# Redesigning a minibinder against a PadR-type regulator

Target sequence: MIVLALIEIAPRHGYEVIKAIEERCGGAYAPSPGAIYPTLTLLEEQDLVSSEESAATGGKKRYSITEAGRSYLANNRAQVDGVLARLDLLARVQAKHSLPERVTQAMHTLKHALLLRKGSWTTAEAERVSAILEQAAHHIVDEI

Starting binder sequence: HLSVFDRAVLLYESVEGYSGNGSRGEYLRFMKSAKEYAARLREEAKFVDDPEEARLVNLIADPAFN

The two are predicted to dock like this:
């Protein structure tokens, strides 16, 4: 459960859970409040999180993980890691879509040159190609 | 039973993980099949009830996909 995993990292208000999911996937997806707040209520009913509400927090509930919540995540780590990996995939996809089309096309041209080149990968050829790629990366970051 | 979204994720991961040690013919055949499958997933997305799931499938299986 991604919501519970995010609260394990740090106590959060409901809106901060929404923001944390959106940030994790690079902006590709943000869950609705209508999906998240019922989920938080269910987690609290199951004693996996606890909430605090006071005038100091502006009347907003802040959720913290319980020991039962930590045990649930530990017992379900593979499922949790799978969900987090899907958010990370969405972040990579979103990053690709944020590039200008000309840059994306240039990256495809470079990938195809590497994958379709003729000849074997000798040590000397690997060094030559690596130097080209490293120089291009250096110029992208530092000079333009 | 994998959802349209789950299949889009698996397709993306298989393209991302392509090793590059195959022949040119093998790469071109792989990419043609991947693009055809991506187009099929986008068509299937039209019949998905959740508009956000459909949007994410189209994001992952975009025609500019590789």
């Amino acid at each position: 459960m991604i919501v519970l995993a995010l609260i394990e990292i740090a106590p959060r208000h409901g809106y901060e859970v929404i923001k944390a999911i959106e940030e994790r996937c690079g902006g590709a997806y943000a869950p609705s409040p209508g999906a998240i707040y019922p989920t938080l209520t269910l987690l609290e009913e199951q004693d996996l999180v606890s909430s605090e509400e006071s005038a100091a927090t502006g009347g907003k509930k802040r959720y913290s993980i319980t020991e039962a919540g930590r045990s649930y995540l530990a017992n379900n780590r593979a499922q949790v890691d799978g969900v987090l990996a899907r958010l990370d995939l969405l972040a990579r996809v979103q990053a690709k879509h944020s590039l200008p089309e000309r840059v994306t096309q240039a990256m495809h041209t470079l990938k195809h040159a590497l994958l379709l080149r003729k000849g074997s990968w000798t040590t000397a050829e690997a060094e030559r190609v690596s130097a080209i790629l490293e120089q291009a990366a250096h110029h992208i970051v530092d000079e333009i | 039973h994998l959802s349209v979204f789950d299949r889009a994720v698996l397709l993306y991961e298989s393209v991302e993980g392509y090793s590059g040690n195959g022949s040119r013919g093998e790469y071109l055949r792989f990419m043609k099949s991947a693009k055809e499958y991506a187009a099929r997933l986008r068509e299937e997305a039209k019949f998905v009830d959740d508009p956000e799931e459909a949007r994410l499938v189209n994001l992952i299986a975009d025609p500019a996909f590789n």

The target is a PadR N-terminal domain-containing transcription regulator from Oxalobacteraceae. The 66-residue binder lies against a helical surface where target L89, L90 and V93 are bordered by R86, R92, K96 and H97. Its first and third helices cover this patch, the third also touching the target's A28–Y29 loop, while its second helix reaches target H112, L115 and L116.

All structures and binding effects here come from computation, not experiment. Each variant is compared with the parent sequence, meaning the best design up to that point.

## 1. V9→A, Y12→F, L59→F, N66→F

The sequence containing V9→A, Y12→F, L59→F and N66→F is predicted to bind the target more tightly. In helix 3, F59 keeps the leucine's contacts with target V93 and H97 and adds A28 and Q94. In helix 1, the small A9 settles against target R86 and L89, while F12 trades a hydrogen bond to K96 for packing against it. Terminal F66 finds no lasting partner. Fuller nonpolar coverage probably helps, though no change is tested alone. This variant becomes the parent sequence.

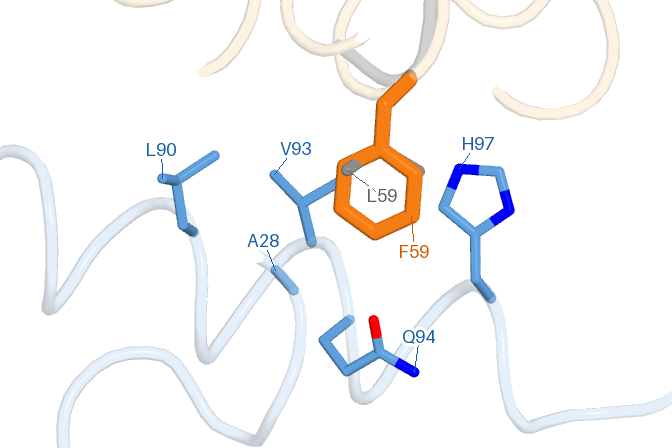
Binder L59→F, old side chain gray and new orange, with target A28, L90, V93, Q94 and H97 in blue. Only one of the repeated predictions is pictured each time, with dashes for its possible hydrogen bonds; the text follows the consensus of the predictions, so the two can differ.

## 2. F12→I, R24→K, D62→S

As for F12→I, R24→K and D62→S, the modelled binder ends up binding about as well as before. I12 retains target L89 but loses V93 and K96, K24 leaves L116, and S62 only grazes H97. Meanwhile binder E16 takes over from E13 in pairing with target R92, and binder F65 gains T104, which may offset the losses. The parent sequence stays.

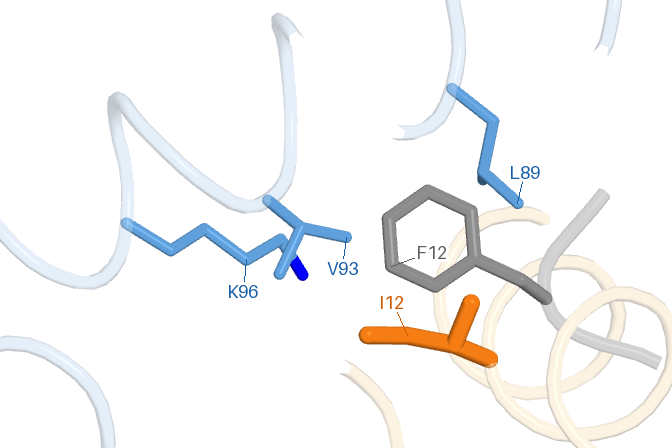
Binder F12→I near target L89, V93 and K96.

## 3. E13→M, Y27→S, E52→Q, F65→Y

Together, E13→M, Y27→S, E52→Q and F65→Y make predicted binding much weaker. The variant cannot be placed reliably, so only the parent's contacts offer clues. There, binder E13 forms a salt bridge with target R92, which methionine cannot do, and Y27 covers H112, L115 and L116, a span too wide for serine. Binder E52 rests on target Y29, and F65 on V93, K96 and H97. Any of these could be involved, and the changes are dropped.

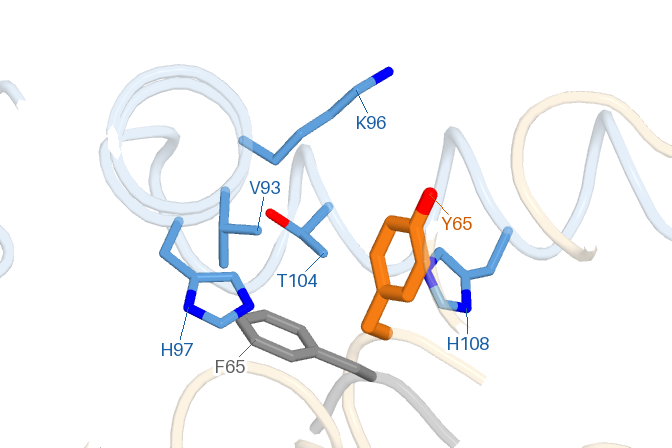
Binder F65→Y with target V93, K96, H97, T104 and H108.

## 4. F5→E, E16→Q, A64→E, F65→Y

Once F5→E, E16→Q, A64→E and F65→Y are introduced, the computed interaction weakens sharply. No dependable arrangement of the complex emerges. In the parent sequence, F5 lies on target R86 and L90, and E16 pairs with K96. Swapping that ring for a charge and neutralizing the acid plausibly both cost something. A64→E also adds a charge near target T104 and H108. None of this is kept.

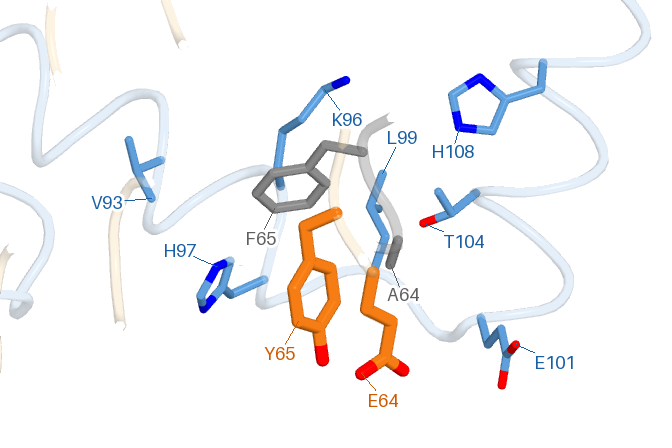
Binder F65→Y and A64→E beside target V93, K96, H97, T104 and H108.

## 5. E13→H, F59→E

The sequence containing E13→H and F59→E is expected to bind far more loosely, and its position on the target is uncertain. Histidine removes the negative charge facing target R92. Glutamate replaces the ring packed against target V93, Q94 and H97, where partly burying a carboxylate would probably be costly. The parent sequence stands.

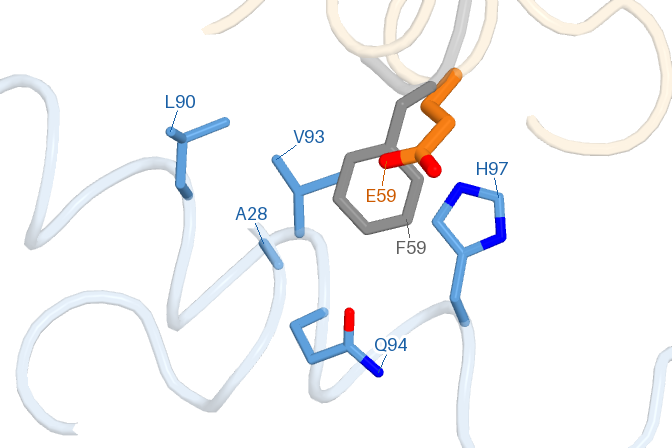
Binder F59→E, laid onto the parent's pose, with target A28, L90, V93, Q94 and H97.

## 6. E13→R, R55→N, L56→M, F59→M

With E13→R, R55→N, L56→M and F59→M, the binder ends up much worse in predicted binding. Its placement is unresolved, but R13 would bring a positive charge up to target R92. The shorter N55 may miss the target A28 backbone that arginine hydrogen-bonds to. Flexible methionines may also fit less snugly than L56, on target Y29 and L90, and its neighbour F59. The variant is set aside.

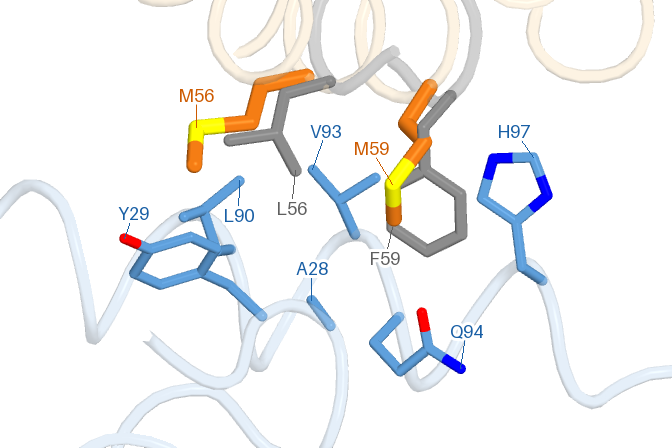
Binder F59→M and L56→M among target A28, Y29, L90, V93, Q94 and H97.

## 7. F12→L, I60→F, A64→V

The combination F12→L, I60→F and A64→V makes modelled binding far weaker, leaving no trustworthy pose. All are nonpolar swaps, which suggests a problem of shape. Binder I60 sits against target L89 and L90, where a phenyl ring may be too bulky. Losing the ring at binder position 12 is a less likely sole cause, since variant 2 tolerates isoleucine there. The parent sequence is retained.

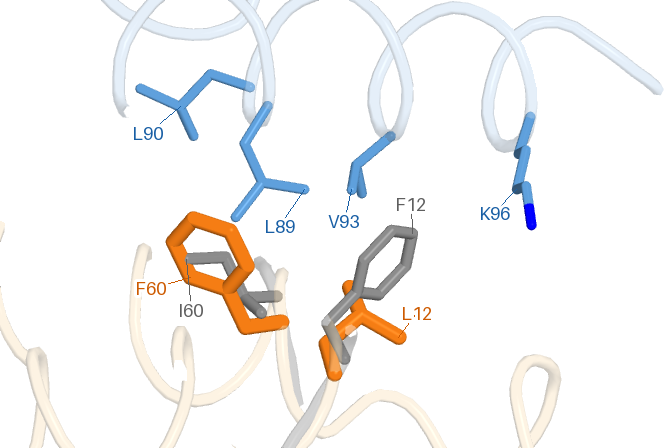
Binder I60→F and F12→L with target L89, L90, V93 and K96.

## 8. D6→E, F12→H, R24→Y

Once D6→E, F12→H and R24→Y are made, the predicted interaction weakens greatly. The binder has no well-defined placement. E6 keeps the charge that pairs with target R86 but alters its reach, H12 brings a polar ring to nonpolar L89 and V93, and Y24 replaces the arginine lying on L116. Their effects cannot be separated, and none is carried forward.

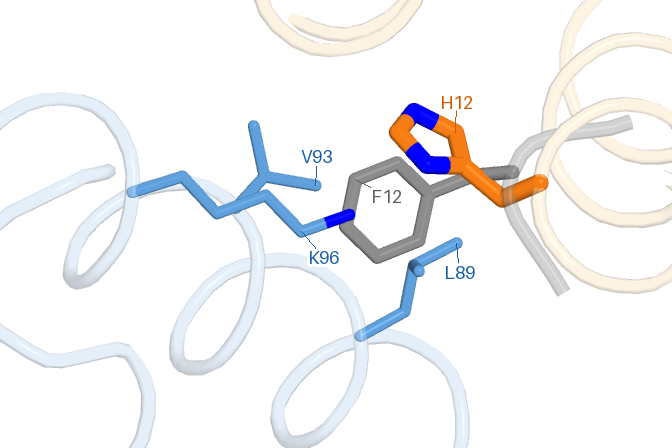
Binder F12→H next to target L89, V93 and K96.

## 9. E13→M, E16→R

The sequence containing E13→M and E16→R is computed to bind much more loosely, with no reliable bound structure. These helix 1 glutamates pair with target R92 and K96, respectively, in the parent sequence. Removing one charge and reversing the other probably turns attraction into repulsion along this basic edge. The glutamates stay.

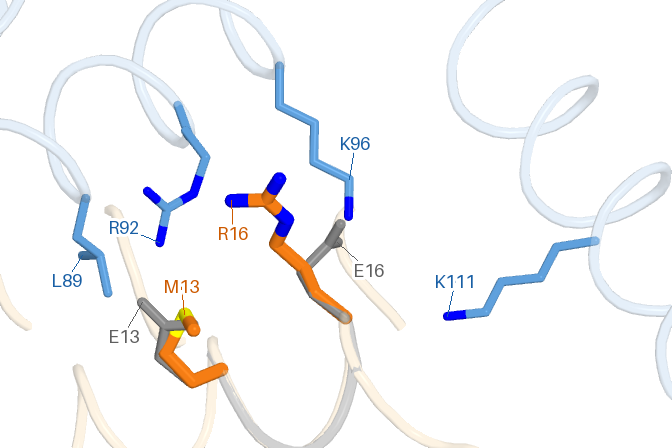
Binder E16→R and E13→M, laid onto the parent's pose, with target L89, R92, K96 and K111.

## 10. F5→D, E16→Q, D62→M, F65→Y

As for F5→D, E16→Q, D62→M and F65→Y, the binder is predicted to bind far worse. Its pose is again doubtful. Like variant 4, it gives up the ring on target R86 and L90 and the acid facing K96, and it also replaces D62 beside target H97. F65→Y appears in three heavy losses, but never alone, so its own cost is unknown. The parent sequence is unchanged.

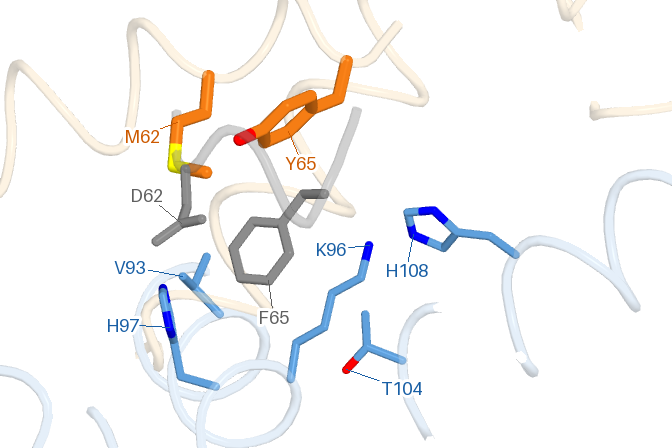
Binder F65→Y and D62→M, laid onto the parent's pose, near target V93, K96, H97, T104 and H108.

## 11. F5→D, E13→I

F5→D and E13→I make expected binding much weaker, and the complex cannot be modelled with confidence. Isoleucine could still touch target L89 but cannot pair with R92, while aspartate offers little to L90. A new acid near target R86 apparently does not make up for these losses. Both changes are discarded.

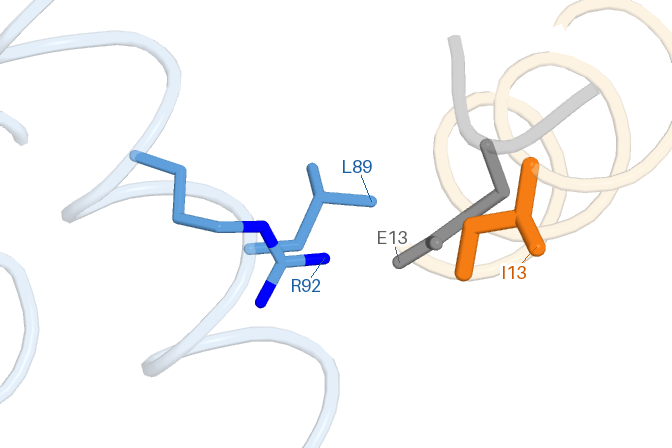
Binder E13→I, laid onto the parent's pose, beside target L89 and R92.

## 12. S19→V, P63→T

Once S19→V and P63→T are introduced, the predicted interaction strengthens greatly. Neither old residue holds a steady contact. T63, late in helix 3, now packs against target V93, K96 and H97, and removing proline restores a backbone NH that may let the helix end settle. V19, in a loop, only brushes target L115, but neighbouring Y18 now rests on it.

Binder S3 also gains a hydrogen bond to target R86, while F59 loses A28 and its backbone bond to H97. The interface thus shifts beyond the changed sites, and neither change can take sole credit. This is the new parent sequence.

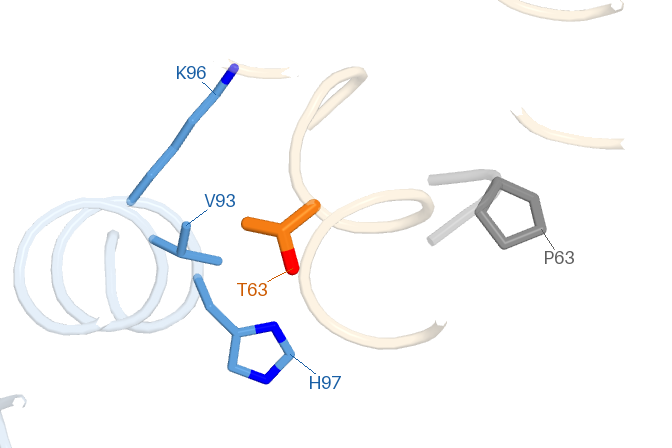
Binder P63→T, with the old binder laid onto the new pose, beside target V93, K96 and H97.

## 13. L56→I, F59→H

The sequence containing L56→I and F59→H binds more loosely in the model. I56 keeps target Y29 but loses L90. H59 stays on target H97 and hydrogen-bonds to Q94, but leaves V93. The new polar contact seems a poor trade for covering the hydrophobic centre, and L56 and F59 are kept.

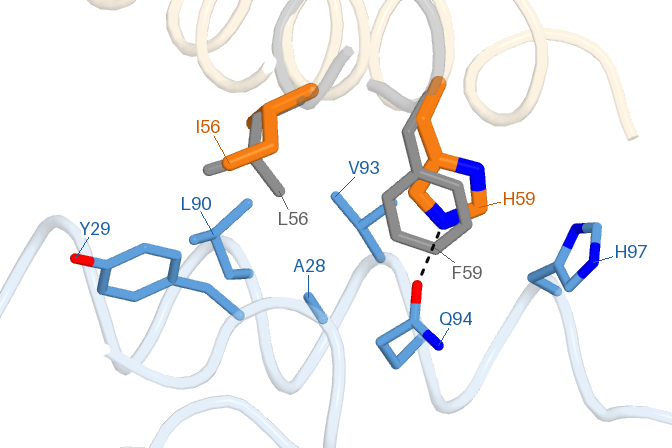
Binder F59→H and L56→I with target A28, Y29, L90, V93, Q94 and H97.

## 14. F5→Y, E13→K, R24→V, F66→Y

With F5→Y, E13→K, R24→V and F66→Y, the binder ends up binding much worse by prediction. Y5 loses target L90. K13 still touches L89 but cannot form the salt bridge to R92, which binder E16 picks up. V24 keeps target L116. Y66 retains the packing on K96 and H97 that F66 has by now acquired, but loses a backbone bond to K96. Binder S3 and A9 also lose contacts, suggesting a loosened helix 1. The parent sequence remains.

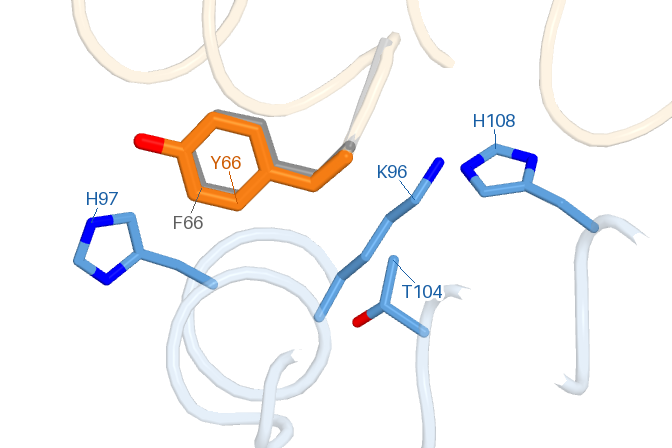
Binder F66→Y near target K96, H97, T104 and H108.

## 15. E13→D, V57→I, F66→Q

E13→D, V57→I and F66→Q make predicted binding stronger. D13 gives up target L89 but preserves the salt bridge to R92. Q66 keeps the terminal contacts, and its amide adds hydrogen bonds to the backbone of target K96 and H97 and to the H97 side chain. Those bonds are a plausible source of the gain. Binder position 57 has no steady target contact before or after, so contacts cannot explain any effect there. All three changes enter the parent sequence.

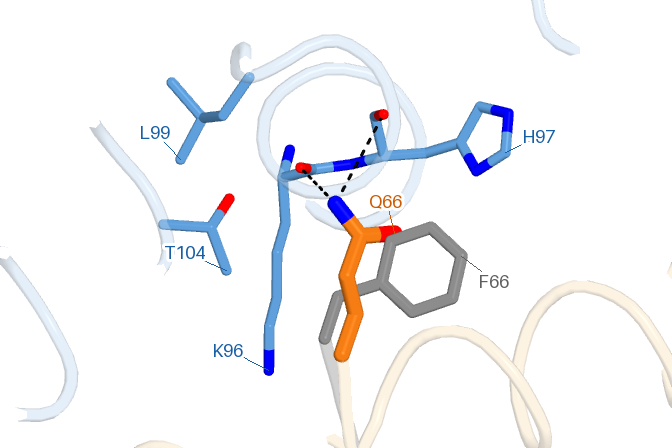
Binder F66→Q with target K96, H97, L99 and T104.

## 16. F12→Y, D13→E, F59→L, T63→H

Once F12→Y, D13→E, F59→L and T63→H are introduced, the modelled interaction weakens markedly. Y12 hydrogen-bonds to target K96 but leaves R92, E13 regains L89, and L59 loses Q94. H63 hydrogen-bonds to target H97 but gives up threonine's packing and backbone bond with K96. Binder E16 and A64 also lose contacts with that lysine. The first three changes restore residues of earlier parents, so the bulkier H63 is a suspect, though an unproven one. The variant is not kept.

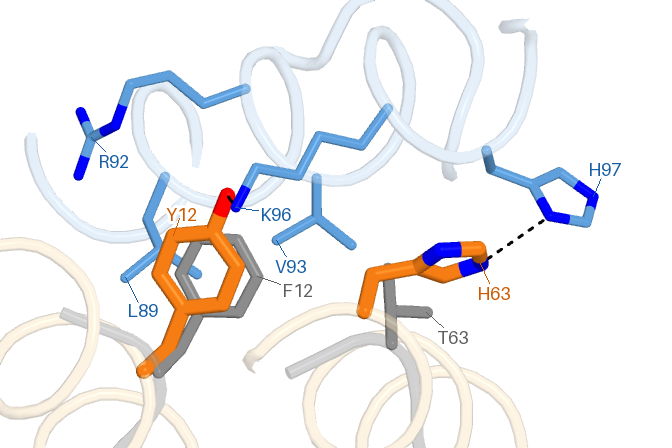
Binder F12→Y and T63→H with target L89, R92, V93, K96 and H97.

## Final design and what the target favors

Variant 15 is the best overall: HLSVFDRAALLFDSVEGYVGNGSRGEYLRFMKSAKEYAARLREEAKFVDDPEEARLINFIADTAFQ

It carries V9→A, Y12→F, E13→D, S19→V, V57→I, L59→F, P63→T and N66→Q. Its interface is confidently modelled, and its predicted binding is far stronger than that of the starting design.

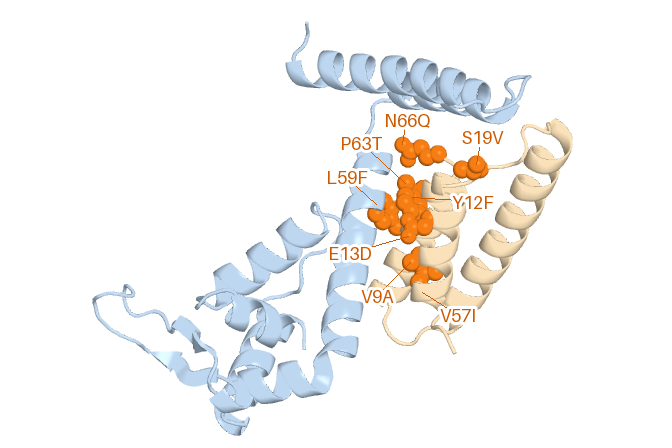
The final complex, target pale blue and binder pale orange, with side chains that differ from the start as orange spheres.

Because every variant combines changes, preferences at single positions are inferences. The predictions favor a well-fitted nonpolar cover over target L89, L90 and V93: binder F5, F12 and F59, with small A9 and aliphatic L56 and I60. Along the basic edge they favor acids, with binder D6 facing target R86, D13 or E13 facing R92, and E16 facing K96.

At the binder's C-terminus, compact T63 and the amide of Q66 suit target K96 and H97. On the flanks, binder Y18 and Y27 cover target L115, Y27 also bonds to H112, and E52 and R55 hold the A28–Y29 loop.

The predictions argue against removing or reversing the charge at binder positions 13 and 16, putting polar groups at 5 or 59, adding bulk at 60 or 63, and giving up hydrophobic packing for an extra hydrogen bond.